# Nanobody mutations against a Chloroflexota anti-sigma factor antagonist

A phenylalanine on a β-strand marks this site on the target, an anti-sigma factor antagonist from Chloroflexota. Nearby helices add a tyrosine, a histidine and several charged side chains. The binder is a nanobody of 115 residues.

Target sequence: MEMKTRLVDKVNIIDISGRLDANTVAPVAAWLEQMTTKPGCRVLVNLSETIFVDSTGLATLVQGMKRSQQHQGEIYLCGMRRSVYMTFELTRLDKAFTIFADEEHALKAFAK

Starting nanobody: QVQLVESGGGLVQAGGSLRLSCAASGFSIEGKAAAWYRQAPGKEREWVAAIIGPSGRTKYADSVKGRFTISRDNAKNTVYLQMNSLKPEDTAVYYCYVDSYEAYWGQGTQVTVSA

Predicted complex (target, then binder):
Amino acid sequence: MEMKTRLVDKVNIIDISGRLDANTVAPVAAWLEQMTTKPGCRVLVNLSETIFVDSTGLATLVQGMKRSQQHQGEIYLCGMRRSVYMTFELTRLDKAFTIFADEEHALKAFAK
Amino acid sequence: QVQLVESGGGLVQAGGSLRLSCAASGFSIEGKAAAWYRQAPGKEREWVAAIIGPSGRTKYADSVKGRFTISRDNAKNTVYLQMNSLKPEDTAVYYCYVDSYEAYWGQGTQVTVSA
């Protein structure tokens, strides 16, 4: 698992490559905690290079979403390939997260 | 088969109202980002309104604020655009857009507002 972080138009972006699972999640969880405790945070998780997410990876993203809401912020997800999206769908998390097909549409949604 | 079908367009006099519907099939709109776009003849497609995420936060283009209302009915799997106080400059083909794992577009419905 590799992660890269970016700042675009006041949106903090994390790009997650490879597997987001119990063995790899720790640095992502730490970064999300740091970002989602900021008042009014705008966080985008780009999953375009993510090949797999397990229950620990999902729980980490859910904790980030809940923390962002507690601080009047937002977390969006984008770029999922079908196999990753099915994991969200089977757990009904596709209805809990704000998900976009790509980064461009996610960034536009943060605007305004 | 995934499909978005717009309906409710037509000819209306200035000052009138129309309600557009966008019925989704093959996937659930619940929690999704949805929007209406429009394209007048000879112009680029422009964003009109959006309803975003599970919270259902709404956003509007300045040109339609206070006149148009976007809403979502999860039970009917349908997105709506209520258009009030219509003006001739609202004349366009209106397109439904829904985003999730993939982005989906409808085929469009014509709205014509006569003076």

Every structure here, and every verdict on binding, comes from computation rather than measurement. Numbering runs sequentially along each chain and follows no antibody scheme. Each mutant is made from, and compared with, the best design so far, called the template.

## G31L

Binder G31, in CDR1, only grazes target K95 and F97. Within the binder, the G31L change greatly decreases predicted affinity for the target. The leucine rests against target K95, and binder K32 gains a hydrogen bond to target Y85. These added contacts do not explain the loss, though the loop may have little room for a large side chain.

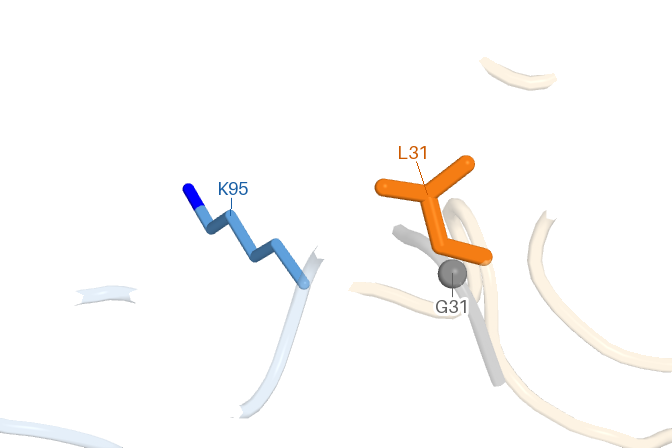
G31L beside target K95, with the old side chain gray, the new one orange and the target's residues blue. Throughout, dashed lines are the polar contacts of just the one model drawn; the description keeps to bonds found in a majority of the models.

## D99L and Y101F

In CDR3, binder D99 lies against target F100 and hydrogen-bonds to the backbone of target A101, while binder Y101 meets target R81, R82 and Y85. The short version for D99L with Y101F: much worse predicted binding. No reliable pose emerges. Both mutations remove polar groups, and leucine cannot make the aspartate's hydrogen bond, which may contribute.

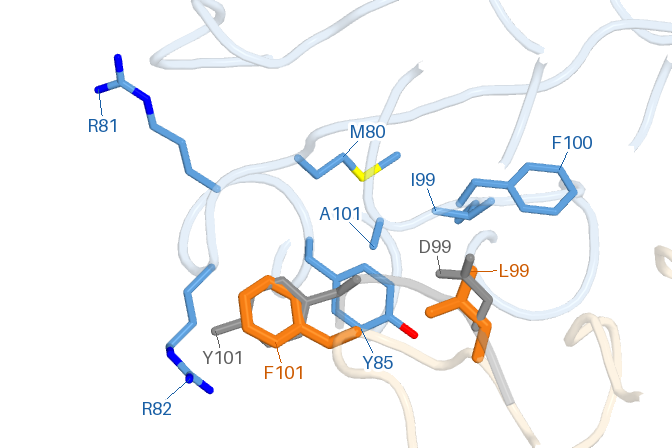
D99L and Y101F among target R81, R82, Y85, F100 and A101.

## G31R and G53R

Binder G31 skims target K95 and F97, and binder G53, in CDR2, just reaches target T98. Under G31R and G53R, predicted binding is far worse. The complex cannot be modelled with confidence. Two long cationic side chains may crowd the loops or be repelled by target K95.

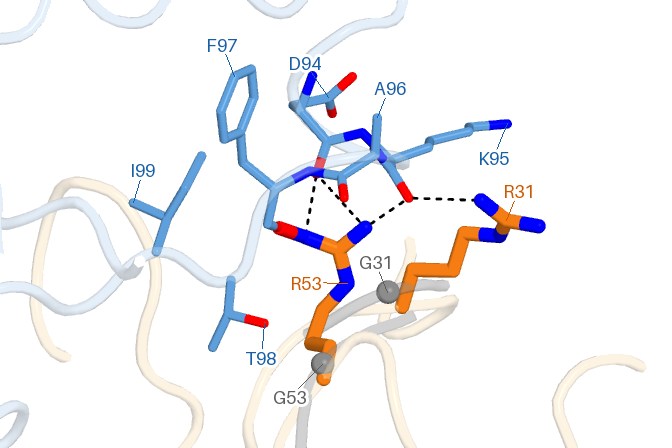
G31R and G53R along the target stretch from D94 to I99.

## S100Y

Binder S100, in CDR3, shares a backbone-to-backbone hydrogen bond with target A101. According to the prediction, S100Y makes the binder better at holding the target, and this mutant becomes the template. The tyrosine lies against target Y85 and E89 and hydrogen-bonds to the glutamate, while binder P54 gains contact with target K95. The benefit probably comes from reaching a helix too distant for serine.

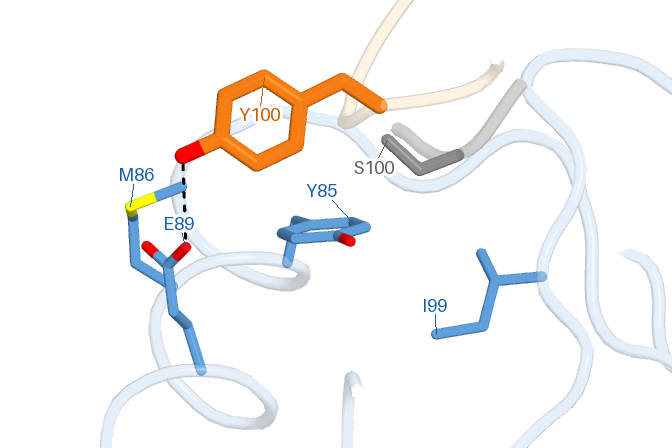
S100Y with target Y85, M86, E89 and I99.

## P54M and K59Y

In CDR2, binder P54 sits against target K95, A96, F97 and T98. Binder K59 touches target K112 and hydrogen-bonds to the target backbone at A109 and K112. Together, P54M and K59Y sharply decrease the binder's computed affinity. The mutant has no dependable pose, perhaps because it loses proline's rigidity, lysine's hydrogen bonds, or both.

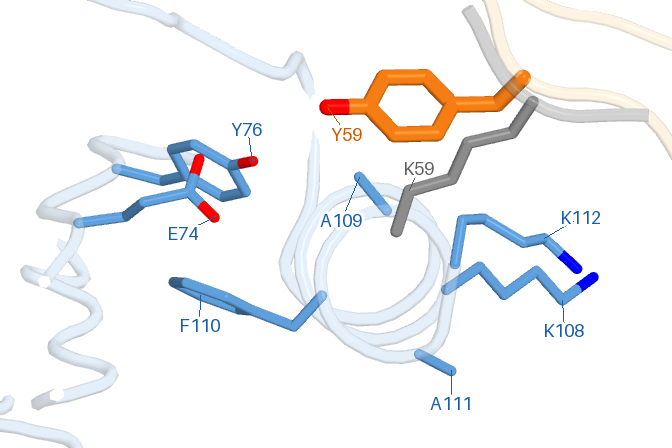
K59Y near target E74, Y76 and the stretch from K108 to K112.

## P54G and Y100N

Binder P54 covers target K95 through T98, and binder Y100 engages target Y85 and E89. The short version for P54G with Y100N: binding is predicted to be far weaker. Glycine keeps only a faint contact with target K95. Asparagine touches target Y85 and restores the backbone bond to target A101, but misses E89. Two patches thin out at once, so either could be responsible.

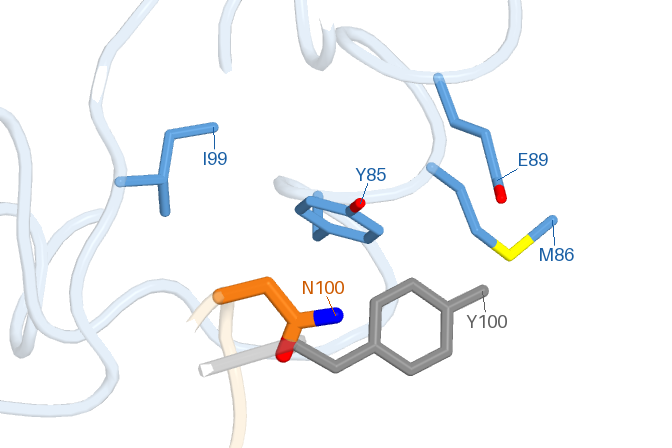
Y100N with target Y85, M86, E89 and I99.

## S28T and R57S

Binder S28, in CDR1, brushes target K95. Binder R57, in CDR2, forms a salt bridge with target E74 and a hydrogen bond with target Y76. Under S28T and R57S, modelled binding is worse. The threonine stays peripheral, and the new serine holds no lasting contact with the target. Losing the arginine's polar interactions seems the likelier cause, though it is not tested alone.

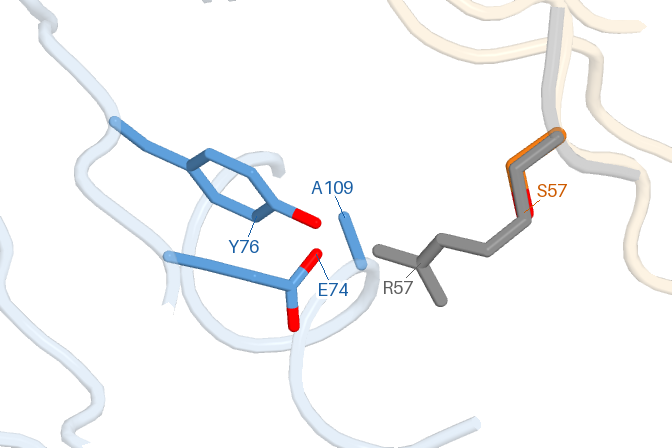
R57S facing target E74, Y76 and A109.

## G31A and E102R

In the template, binder G31 grazes target F97, and binder E102, in CDR3, grazes target A101. According to the prediction, G31A with E102R improves the binder's hold, and both are carried forward. The alanine settles against target K95, while the arginine remains at the fringe of target A101. A methyl group may fit where leucine is too bulky, but the charge reversal could also help through longer-range electrostatics.

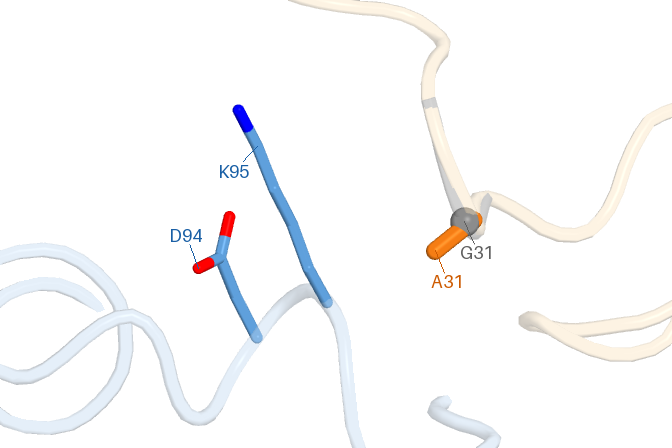
G31A beside target D94 and K95.

## R57F and Y101K

Binder R57 pairs with target E74 and Y76, and binder Y101 leans on target R82 and Y85. Within the binder, R57F and Y101K greatly decrease expected affinity. No trustworthy pose results. Phenylalanine cannot form the salt bridge, and lysine would bring a positive charge close to target R82, so both are plausible liabilities.

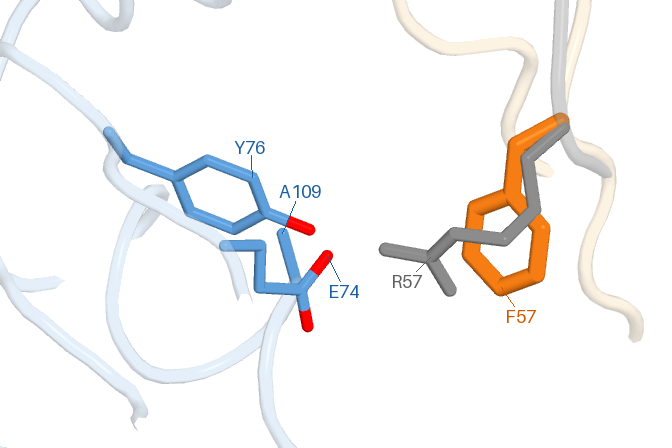
R57F laid onto the template's pose, with target E74, Y76 and A109.

## R57Q and A103Y

Binder R57 bonds to target E74 and Y76, while binder A103, in CDR3, hardly meets target A101. The short version for R57Q with A103Y: binding is expected to be much poorer. Glutamine merely brushes target Y76. The tyrosine rests on target A101 and binder I52 gains target F100, but this packing apparently cannot replace the arginine's bonds, and the added bulk may carry its own cost.

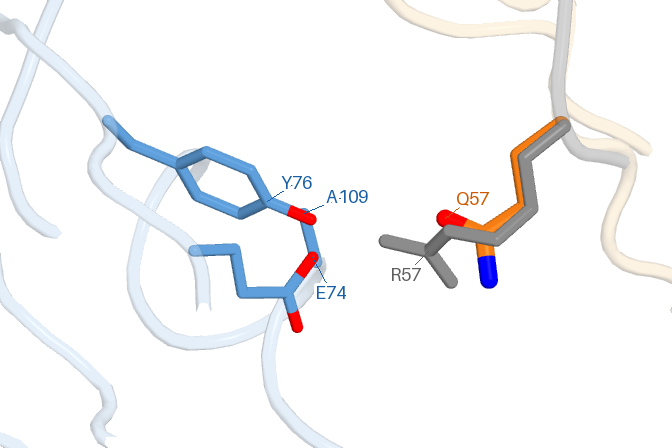
R57Q facing target E74, Y76 and A109.

## P54E and D99V

Binder P54 lies along target K95 through T98. Binder D99 contacts target F100 and A101, hydrogen-bonding to the latter's backbone. Under P54E and D99V, binding is predicted to be far worse. The binder cannot be placed reliably. Valine has no side-chain group for that hydrogen bond, and a flexible, charged glutamate may be a poor substitute for the compact proline ring.

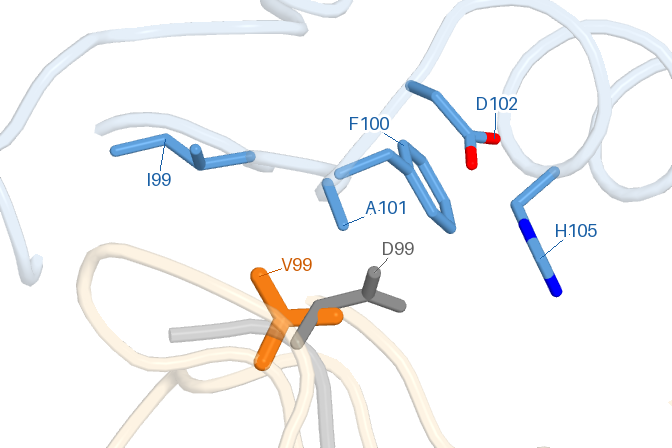
D99V with target I99, F100, A101, D102 and H105.

## A103L

Binder A103 makes only glancing contact with target A101. According to the prediction, A103L makes the binder worse at holding the target. The leucine presses on target A101 and H105, and binder K32 and Y100 gain contacts with target Y85 and M86, respectively. However, binder Y97 loses its hydrogen bond to target H105, which suggests that a polar partner for this histidine is worth more than extra packing.

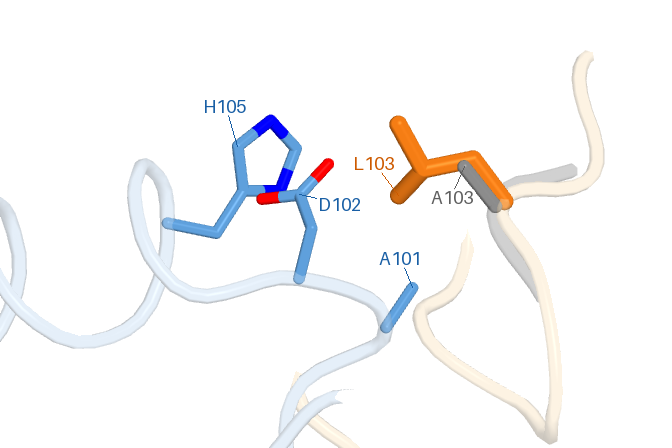
A103L beside target A101, D102 and H105.

## Y100S and Y101N

Binder Y100 engages target Y85 and E89, and binder Y101 lies against target R82 and Y85. The Y100S and Y101N changes steeply decrease the binder's predicted affinity. Serine returns to its backbone bond with target A101, and asparagine retains only target Y85. The shorter side chains seem unable to span the target helix from R82 to E89.

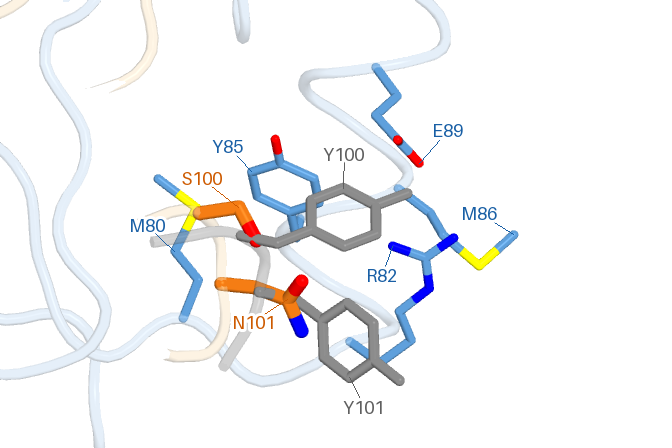
Y100S and Y101N with target M80, R82, Y85, M86 and E89.

## Y101H and R102Y

Binder Y101 rests on target R82 and Y85, while binder R102 skims target A101. The short version for Y101H with R102Y: far worse modelled binding. Histidine keeps both partners and adds a hydrogen bond to target R82, and the new tyrosine stays marginal. Binder Y100 loses its packing against target E89, but the contacts hardly account for so large a drop.

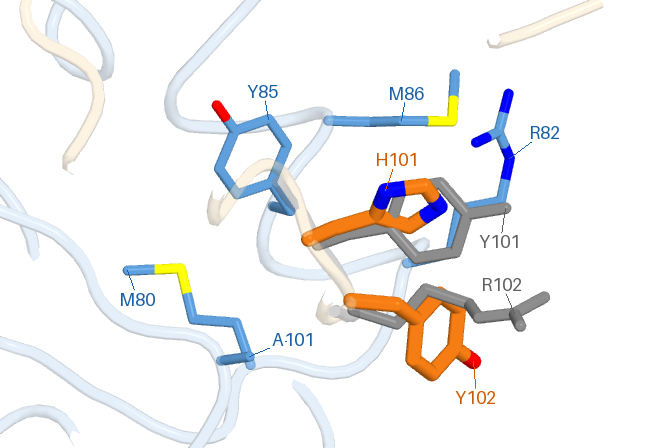
Y101H and R102Y with target M80, R82, Y85, M86 and A101.

## S28A and A33Y

In CDR1, binder S28 lightly touches target K95, and binder A33 sits against target F100. Under S28A and A33Y, computed binding is worse. The new alanine has no stable contact, while the tyrosine reaches target F100 and A109. Binder K59 and Y100 gain hydrogen bonds to the target backbone, but Y100 lets go of target E89. The larger ring at binder position 33 may shift CDR3 away from that glutamate.

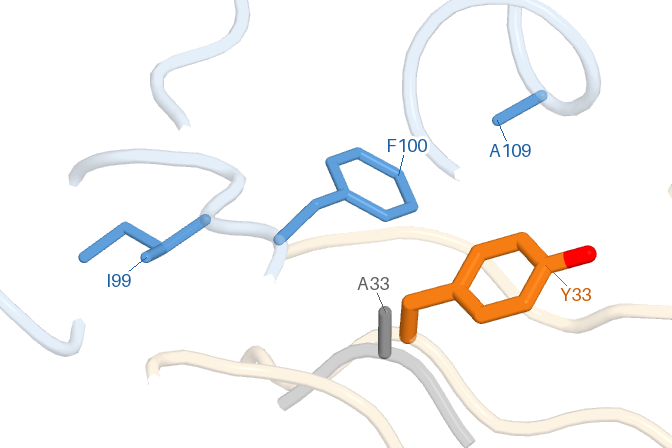
A33Y with target I99, F100 and A109.

## Y97M and Y100R

In CDR3, binder Y97 touches and hydrogen-bonds to target H105, and binder Y100 contacts target Y85 and E89. According to the prediction, Y97M with Y100R strengthens the binder's hold, and both enter the template. Arginine stays against target Y85 and forms a salt bridge with target E89. Methionine keeps contact with target H105, whose hydrogen bond passes to binder D99. Binder W47 and I52 also gain target K108 and F100, respectively. The charge pair is a plausible source of the gain, but neither mutation is isolated.

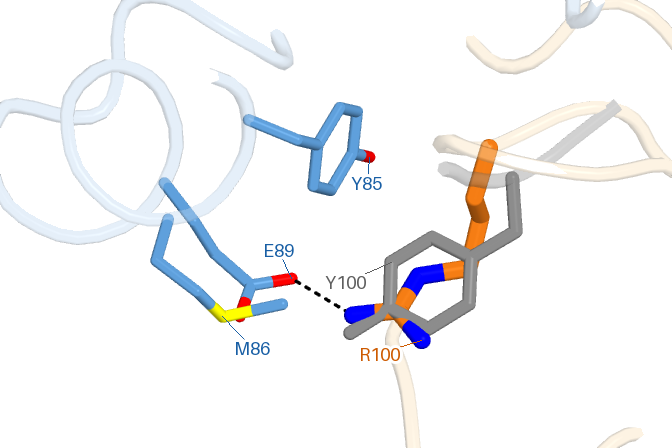
Y100R with target Y85, M86 and E89.

## G53Y and D99N

Binder G53 just reaches target T98. Binder D99 contacts target F100, A101 and H105, hydrogen-bonding to the last two. Within the binder, G53Y and D99N greatly decrease modelled affinity. The tyrosine meets target K95, and its backbone bonds to target T98, but binder P54 loses target A96 and F97, and binder I52 loses target A109. Asparagine keeps target F100 and the A101 backbone bond while giving up H105. A displaced CDR2, the missing negative charge, or both may be responsible.

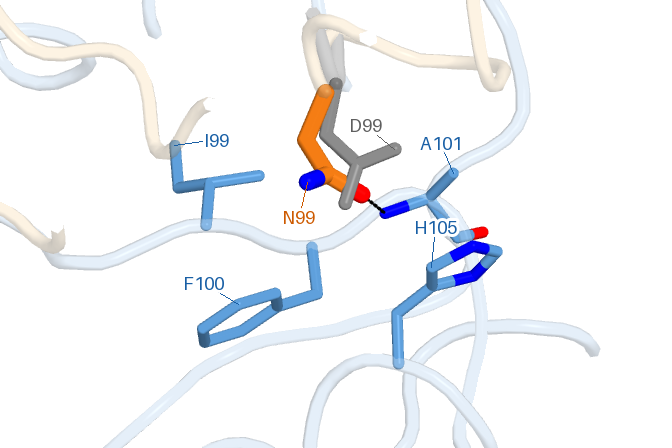
D99N with target I99, F100, A101 and H105.

## G31A, Y97M, S100R and E102R together

The best design carries these four mutations, with binder position 100 reaching arginine by way of tyrosine. It is predicted to bind far better than the starting nanobody, and its interface is modelled with confidence.

Final nanobody: QVQLVESGGGLVQAGGSLRLSCAASGFSIEAKAAAWYRQAPGKEREWVAAIIGPSGRTKYADSVKGRFTISRDNAKNTVYLQMNSLKPEDTAVYYCMVDRYRAYWGQGTQVTVSA

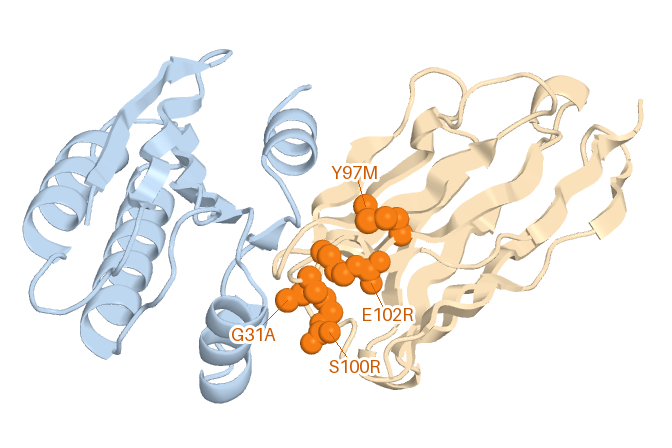
The whole final complex, with the target pale blue, the binder pale orange and the side chains that differ from the start as orange spheres.

The predictions favor a CDR3 that reaches the target helix bearing R82, Y85, M86 and E89. Binder position 100 does best with a long side chain that lies on target Y85 and offers E89 a hydrogen bond or positive charge. Tyrosine is preferred at binder position 101, and aspartate at 99, where it bonds to target H105 and the A101 backbone. Every mutant replacing either fares far worse, although each also carries a second mutation. Methionine serves at binder position 97 when target H105 has another polar partner.

In CDR2, the models favor binder P54 against target A96 through T98, hydrophobic I52 against target F100 and A109, and the long hydrogen-bond donors R57 and K59 toward target Y76 and the C-terminal backbone. In CDR1, binder E30 and K32 form salt bridges with target K95 and D94, though neither is varied.

The predictions disfavor leucine at binder positions 31 and 103, and paired mutations suggest similar caution about bulk at 33 and 53. Small residues appear to suit these places, since larger ones can add contacts of their own while predicted binding falls.